A minibinder on a HEAT repeat protein from Sphingomonas

The surface covered by this 78-residue minibinder is a stretch of helices and connecting loops on a HEAT repeat domain-containing protein from Sphingomonas. It presents a mixture of charged side chains, nonpolar side chains and exposed backbone. All structures and outcomes here are computed with a structural model, so they are plausible but untested by experiment.

Target sequence: MMMARQKSIGASDLMAELQSDPEWVEQERQRREKHKASVDRLQQEMAPEKGPLMADLAEAGFHIESVWDFVNTSDSYPEAIPVLLKHLPLMTHPVLRQGIGRALAVAEAQGLAGPALLAELRREHDAETRWVFANTLTIVADRKDAEQLRAMLDDPRYEDVRERLHQALKNVS

Starting binder sequence: MSLSEEVILKIAVALLEEYDERTLRKIGFPLENIEELRELYEKARRGELSEGDRKKIKSNPSLRKAFRDAFEIYFEEY

Predicted complex (target, then binder):
């Protein structure tokens, strides 16, 4: 289970302001209802791919319940990076692909994860997952990735993630 | 979903106070814009947010998405 961060006094005030917006409140209620209704189905769908990933992570010394535990930790996990990179192209479930993509957005993956994320972005069709991969590239791309980033910026297939890819190229230039 | 520019800026400031930089990067918070975000928040607090400032906030879909995703992660479990 991913532990929620304790809310500050400032966060509680901001939550109250958002909860005064009827459009936001209704959209959030609908999202929560859909999420709850699908939780058991989602876990069953992920199980065949999640199991082997968790097993490999355990062998590397990481005893976590979900790849999203990496997203919520401030700890470094350099020994997990090769495991995450091995499994990324094997995942089909969008929740697992997005979780791995976000977990890779760390300094210890810089210079290592760029080629894999570029390859997965080229074949990814889900807009949310495409954004996650492009965002992670802003953290982990290095100079060897610049030519492919430039090519993608000229390609209309990547218009939906152009701002993130432009930032990634800027960061490595 | 439509959040006002002031609410977006308040969420940004709250996230900067609650999360470390490493977590902010993983949830997609636009750290490259941090100085601009602080400047825009100060303008909004003084009532000096210009029409150009509002267009800049509205025209950055990555910024709005990153705040939405970060807000969902911060206040909800996945």
């Amino acid at each position: 289970m991913m532990m929620a961060r304790q809310k500050s006094i400032g966060a509680s005030d901001l939550m109250a302001e958002l909860q005064s917006d009827p459009e936001w409140v209704e959209q959030e209620r609908q999202r929560r209802e859909k999420h709850k209704a699908s939780v058991d189905r989602l876990q069953q769908e992920m199980a065949p791919e999640k199991g082997p990933l968790m097993a490999d992570l355990a062998e590397a010394g990481f005893h976590i319940e979900s790849v999203w535990d990496f997203v919520n930790t401030s700890d470094s996990y350099p020994e997990a990076i090769p495991v995450l990179l091995k499994h990324l192209p094997l995942m089909t479930h969008p929740v697992l692909r997005q979780g791995i993509g976000r977990a890779l957005a760390v300094a210890e993956a810089q210079g290592l994860a760029g080629p894999a994320l570029l390859a997965e972005l080229r074949r990814e069709h889900d807009a949310e997952t495409r954004w996650v991969f492009a965002n992670t590239l802003t953290i982990v791309a290095d100079r060897k990735d610049a030519e492919q980033l430039r090519a993608m910026l000229d390609d209309p297939r990547y218009e939906d993630v152009r701002e993130r890819l432009h930032q990634a190229l800027k960061n490595v230039s | 979903m439509s959040l006002s520019e002031e609410v977006i800026l308040k969420i940004a400031v709250a996230l900067l106070e609650e999360y470390d930089e490493r977590t902010l990067r993983k949830i997609g918070f636009p750290l490259e814009n941090i100085e601009e975000l602080r400047e825009l928040y100060e303008k909004a607090r003084r009532g000096e947010l210009s029409e150009g400032d509002r267009k800049k906030i509205k025209s950055n879909p990555s910024l709005r998405k990153a705040f939405r995703d970060a807000f969902e992660i911060y206040f909800e479990e996945y």

At the outset, binder helix 1 lies against the target's N-terminal region. Helix 2 brings Arg22 and Lys26 to the target's backbone between Phe70 and Asp75, while helix 5 runs past the target's Arg102, Glu128 and Trp131. Each mutant is made from, and compared with, the current lead, which is initially this starting design.

The first mutant combines Ala14Leu, Ser62Ala and Asp69Ala, and it ranks better. Where alanine only grazed the target's Leu14, the new leucine rests against both that residue and Gly10. Binder position 62 exchanges hydrogen bonds to the target's Glu163 and Arg164 for packing on Trp131. Position 69 gives up a salt bridge with the target's Arg102, but also stops holding a negative charge near Glu128. Added nonpolar contact and reduced repulsion may outweigh the lost polar bonds, though no single change can be credited. All three pass into the current lead.

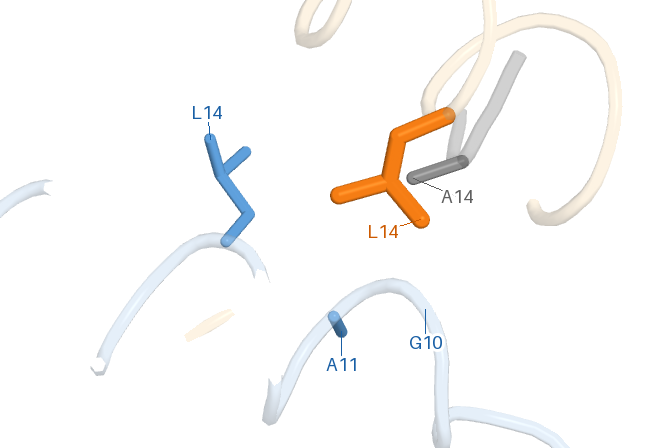
Ala14Leu beside the target's Gly10, Ala11 and Leu14, with the old side chain in gray, the new one in orange and target residues in blue. Dashes in these pictures mark polar contacts in a single prediction; the text follows the consensus of the predictions, so the two can differ.

Pro61Ala, in helix 5, ranks about the same. Neither proline nor alanine keeps a lasting contact with the target, and the few shifts elsewhere bring no net advantage. The current lead retains proline.

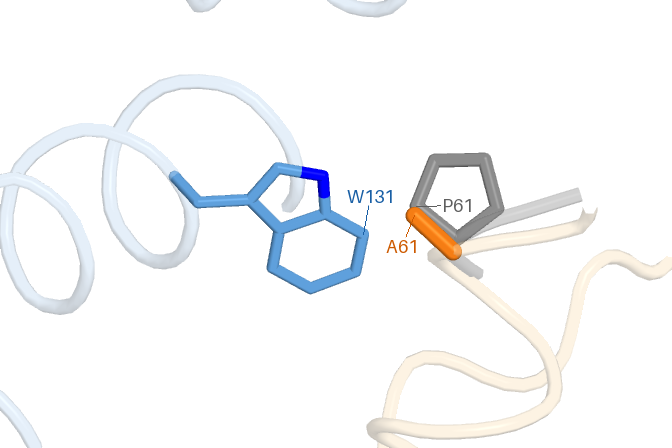
Pro61Ala, shown with the target's Trp131.

With Lys65Tyr, one turn along the same helix, the design ranks far better. Lysine lay against the target's Trp131, whereas tyrosine covers both Trp131 and Glu128. Its neighbors engage as well: binder Pro61 meets Trp131, binder Arg68 forms a salt bridge with Glu128, and binder Ala69 settles on the target's Arg102. A broad, rigid ring probably seats this part of the helix better than a flexible chain does. This mutant becomes the current lead.

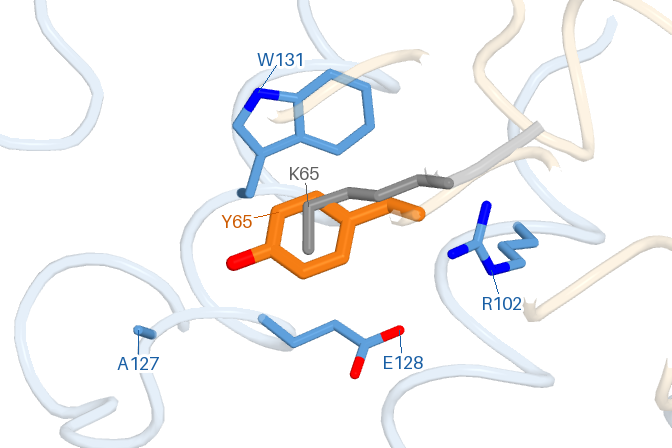
Lys65Tyr among the target's Arg102, Ala127, Glu128 and Trp131.

A mutant carrying Ile11Leu, Ala62Met and Glu76Asp ranks worse. In helix 1, position 11 loses its hold on the target's Leu14 and Leu18, a reminder that isomeric side chains need not fit the same space. Methionine at 62 keeps the target's Trp131 and reaches Arg164, while binder Pro61 leaves Trp131. In the binder's tail, Asp76 pairs with the target's Arg5 but approaches the like charge of its Asp69. The costs cannot be separated, and none of the changes is kept.

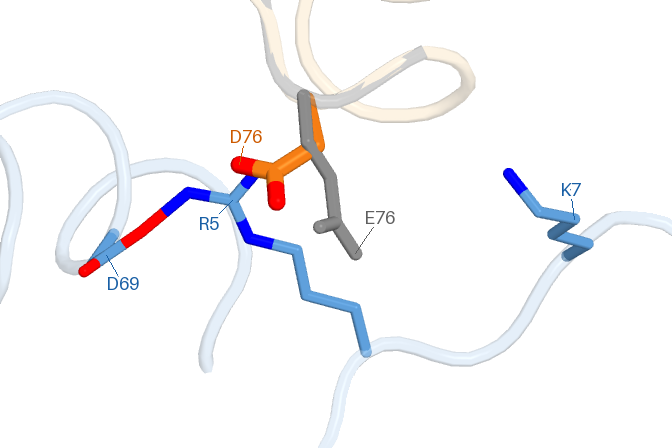
Glu76Asp with the target's Arg5, Lys7 and Asp69.

Together, Lys26Leu, Arg68Lys and Glu77Arg rank far worse and are discarded. Leucine at 26 still fits against the target's Val71, Ala105 and Val106, but its side chain cannot donate lysine's hydrogen bonds to the backbone of Phe70 and Thr73. The bond from the binder's backbone to the target's Arg102 also disappears. Lysine at 68 preserves the salt bridge with the target's Glu128, and arginine at 77 merely brushes the surface, so position 26 is the likeliest cause.

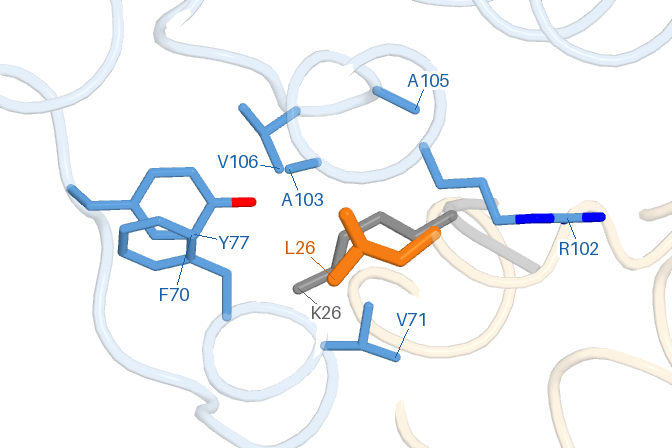
Lys26Leu amid the target's Phe70, Val71, Arg102, Ala105 and Val106.

The helix 1 change Val13Glu ranks worse. Valine had no stable partner, and glutamate hardly reaches the target's Ala11, yet the binder shifts as a whole. New hydrogen bonds appear elsewhere, while binder Ile73 loses the target's Val71. The local contacts do not explain the result, and valine stays.

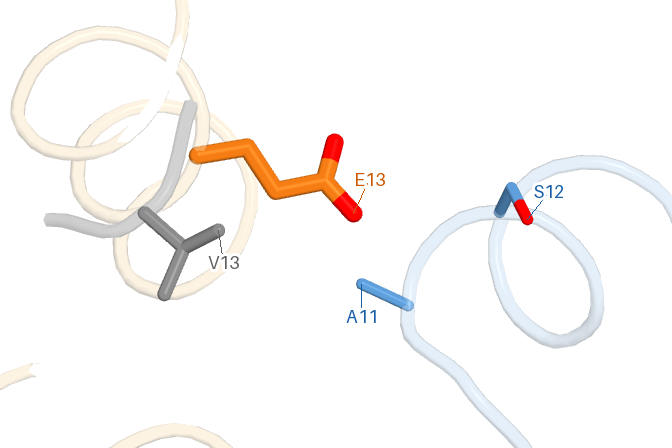
Val13Glu near the target's Ala11 and Ser12, with the old binder laid onto the new pose.

At the binder's C-terminus, Tyr78Phe ranks level with the current lead. Either ring lies on the target's Leu42 and Val95, with a backbone hydrogen bond to Ser66, and phenylalanine adds contact with Trp68. The hydroxyl seems dispensable, but the change is not adopted.

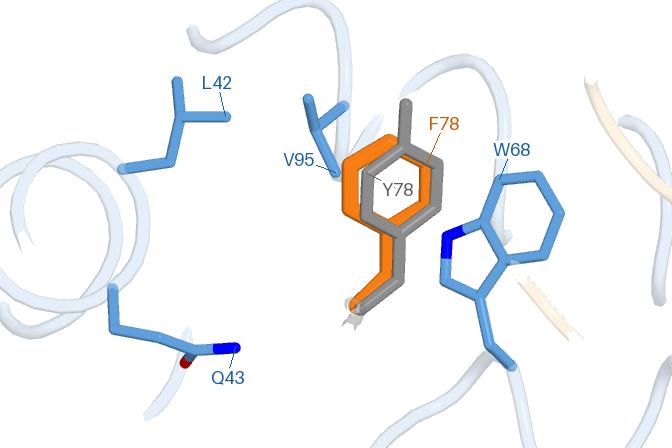
Tyr78Phe with the target's Leu42, Gln43, Trp68 and Val95.

Tyr65Arg ranks worse. Arginine still lies along the target's Glu128 and Trp131 and even forms a salt bridge with Glu128. However, binder Arg68 loses its own bridge to that glutamate, and binder Pro61 and Ala69 lose the packing that arrived with tyrosine. The new ion pair appears only to replace an existing one, at the expense of the surrounding fit. Tyrosine is retained.

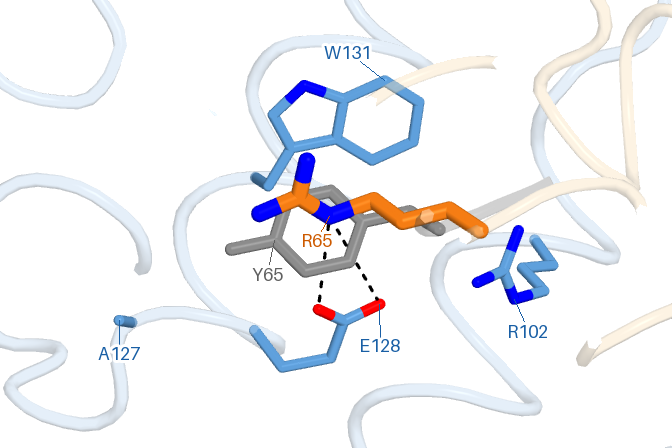
Tyr65Arg beside the target's Arg102, Glu128 and Trp131.

The combination of Leu3Phe, Arg22Met and Glu76Ile ranks worse. Arginine at 22 bonded to the backbone of the target's Ser74 and Asp75, touched Val106 and paired with Glu108, whereas uncharged methionine only rests on Ser74. Near the binder's N-terminus, Phe3 adds the target's Gln27 to an existing contact with Trp24, and isoleucine at 76 just skims the target's Arg31. The losses at 22 are a plausible cause, though not an isolated one. The current lead stands.

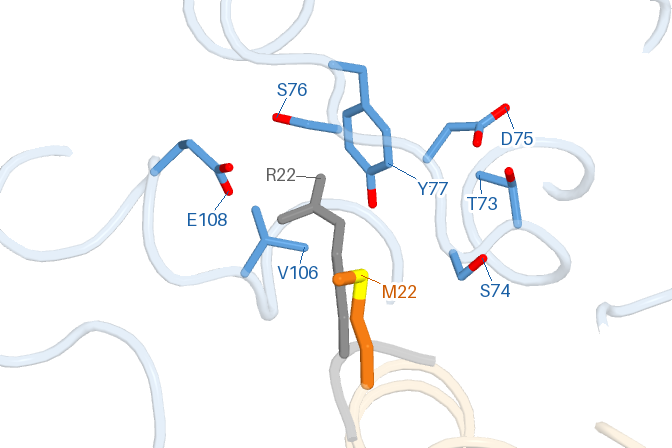
Arg22Met with the target's Ser74, Asp75, Val106 and Glu108.

When Asp20Tyr is paired with Phe75Ala, the mutant ranks far worse. In the current lead, loop residue Asp20 hydrogen-bonds to the target's Ser74, and Phe75 of helix 5 lies against the target's Met15 and Arg32. The mutant cannot be placed reliably on the target, so its contacts are unknown and either change could be responsible. Both are dropped.

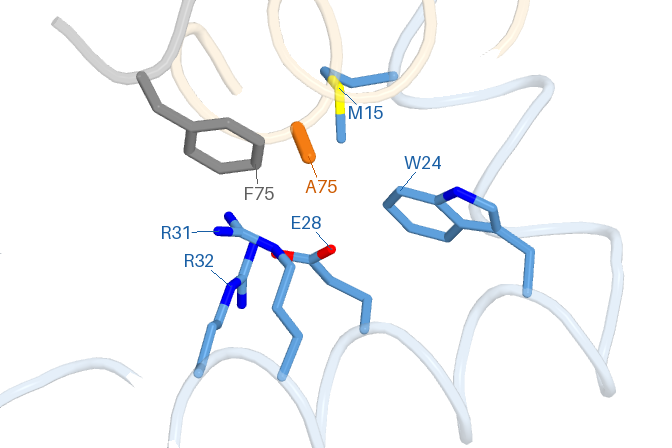
Phe75Ala near the target's Met15, Trp24 and Arg32, with the mutant laid onto the earlier design's pose.

Pro61Lys and Glu72Arg, both in helix 5, give a mutant that ranks better. Lysine keeps the contact with the target's Trp131 and adds a hydrogen bond to the backbone of Asp160. Arginine lies across the target's Trp68 and Val95, where glutamate had no consistent partner, and the binder's tail gains packing on the target's His35 and Ser66. Long basic side chains can offer both a hydrocarbon stem for packing and a tip that donates hydrogen bonds, which may be why the pair suits this surface. Both enter the current lead.

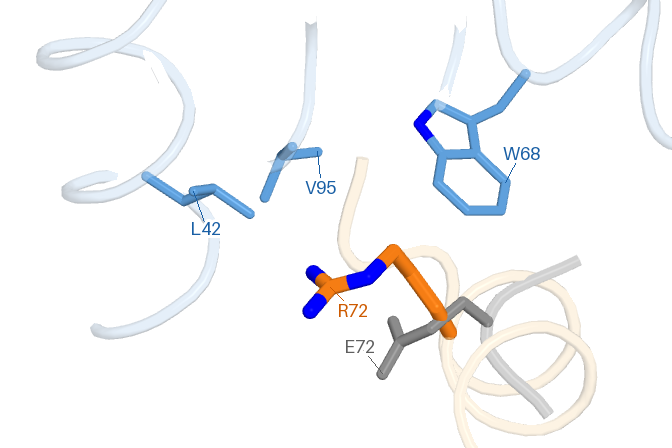
Glu72Arg with the target's Leu42, Trp68 and Val95.

Arg22Ile with Ala69Asn ranks far worse. Isoleucine at 22 loses the target's Asp75, Val106 and Glu108 and scarcely reaches Ser74. Asparagine at 69 keeps the target's Arg102 but loses Trp68, which alanine touches in the current lead. Binder Lys26, Lys61 and Tyr78 also shed contacts. Either change may contribute to this widespread loosening, and neither is kept.

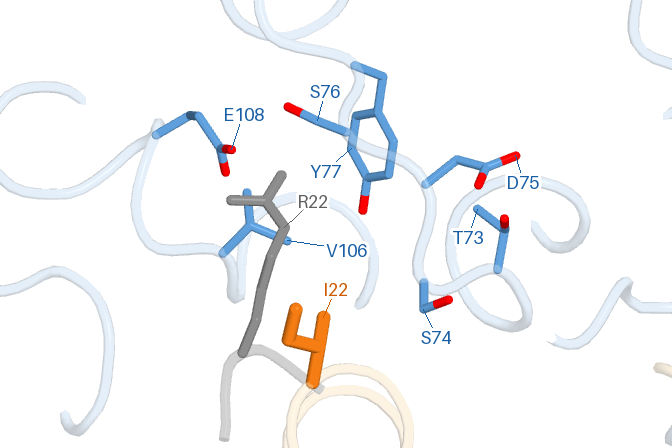
Arg22Ile beside the target's Ser74, Asp75, Val106 and Glu108.

The ranking is essentially unchanged by Thr23Val, Lys26Arg and Arg68Gly. Arginine at 26 preserves lysine's hydrogen bonds, adds one to the backbone of the target's Val71 and packs more broadly. Valine at 23 settles on the target's Asn72 and Thr73, where threonine made only glancing contact. Against this, glycine at 68 abandons the target's Glu128, and binder Arg22 loses its salt bridge with the target's Glu108. Gains and losses may cancel, and the current lead remains as it was.

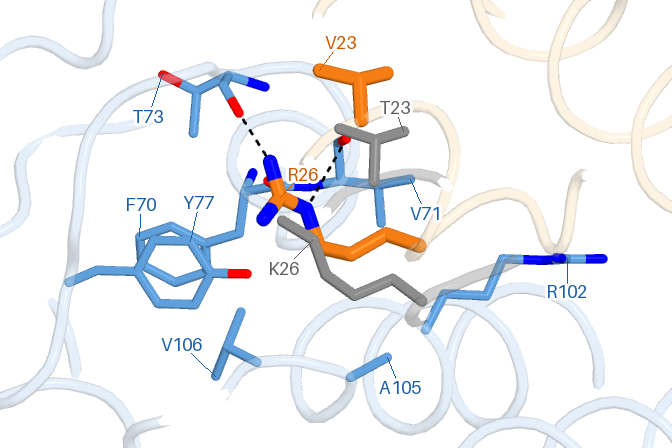
Lys26Arg and Thr23Val with the target's Phe70, Val71, Thr73, Tyr77 and Arg102.

Tyr65Lys, which restores the starting residue, ranks far worse. Lysine pairs with the target's Glu128 and touches Trp131, but tyrosine's packing on Glu128 and its backbone bond to Arg102 are gone. Binder Lys61 also loses the target's Trp131 and Asp160. As with arginine, a salt bridge seems a poor substitute for a ring that supports its neighbors, and tyrosine stays.

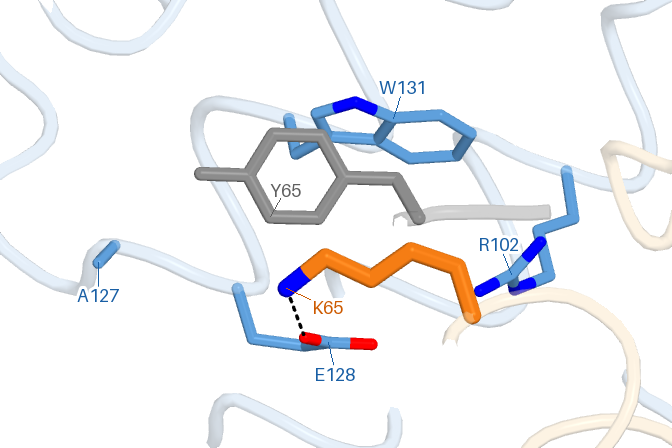
Tyr65Lys among the target's Arg102, Ala127, Glu128 and Trp131.

The single change Ala69Arg ranks far worse. Arginine touches the same target residues as alanine, Trp68 and Arg102, but binder Arg72 comes away from the target's Trp68 and Val95, and binder Arg68 no longer lies against Glu128. A bulky cation among these arginines probably crowds or repels them. Alanine is retained.

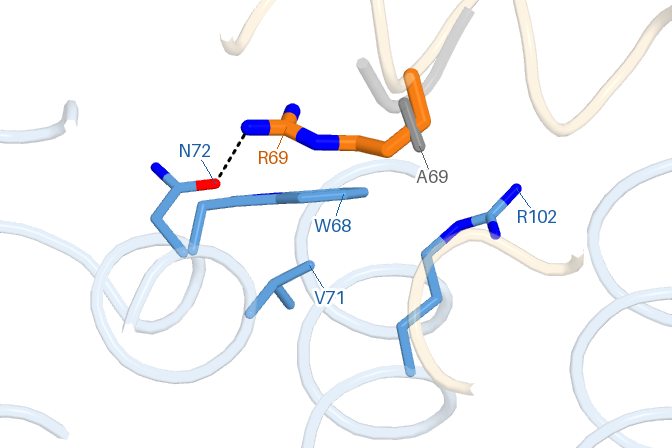
Ala69Arg with the target's Trp68, Val71, Asn72 and Arg102, the old binder being laid onto the new pose.

Tyr78Arg ranks on a par with the current lead and is not adopted. Arginine keeps the packing on the target's Ser66 and Trp68, moves its backbone hydrogen bond from Ser66 to Gln43, and adds a salt bridge with the target's Asp69. An ion pair at a chain end may be too exposed to water to add much.

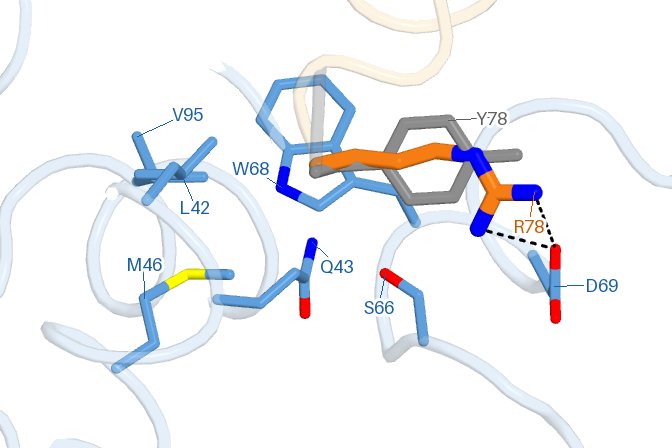
Tyr78Arg near the target's Gln43, Ser66, Trp68 and Asp69.

The best design overall carries Ala14Leu, Pro61Lys, Ser62Ala, Lys65Tyr, Asp69Ala and Glu72Arg. It ranks far better than the start, and its interface is predicted with confidence.

Final binder sequence: MSLSEEVILKIAVLLLEEYDERTLRKIGFPLENIEELRELYEKARRGELSEGDRKKIKSNKALRYAFRAAFRIYFEEY

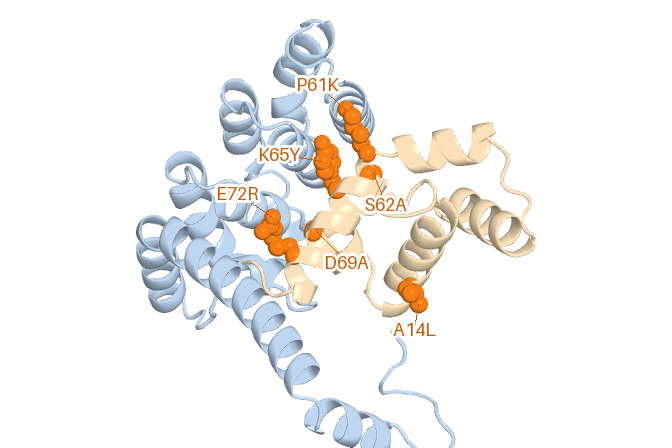
The whole final complex, with the target in pale blue, the binder in pale orange and the side chains that differ from the start as orange spheres.

The predictions favor a binder that holds this target through helices 2 and 5. On helix 5, the clearest preferences are tyrosine over lysine or arginine at 65, against the target's Glu128 and Trp131, and a small alanine at 69, facing the target's Trp68 and Arg102. Lysine at 61, alanine at 62 and arginine at 72 extend the contact with these tryptophans, although each arrived alongside other changes. On helix 2, the favored residues are long, positive hydrogen-bond donors that reach the target's backbone: arginine at 22, and lysine or arginine at 26. That evidence also comes from combined changes. Position 78 is tolerant, accepting tyrosine, phenylalanine or arginine.

The predictions disfavor arginine at 69, glutamate at 13, the pairing of Asp20Tyr with Phe75Ala, and mutants with nonpolar side chains at 22 or 26. On this surface, a new salt bridge appears to count for less than a side chain that fits and leaves its neighbors' contacts intact.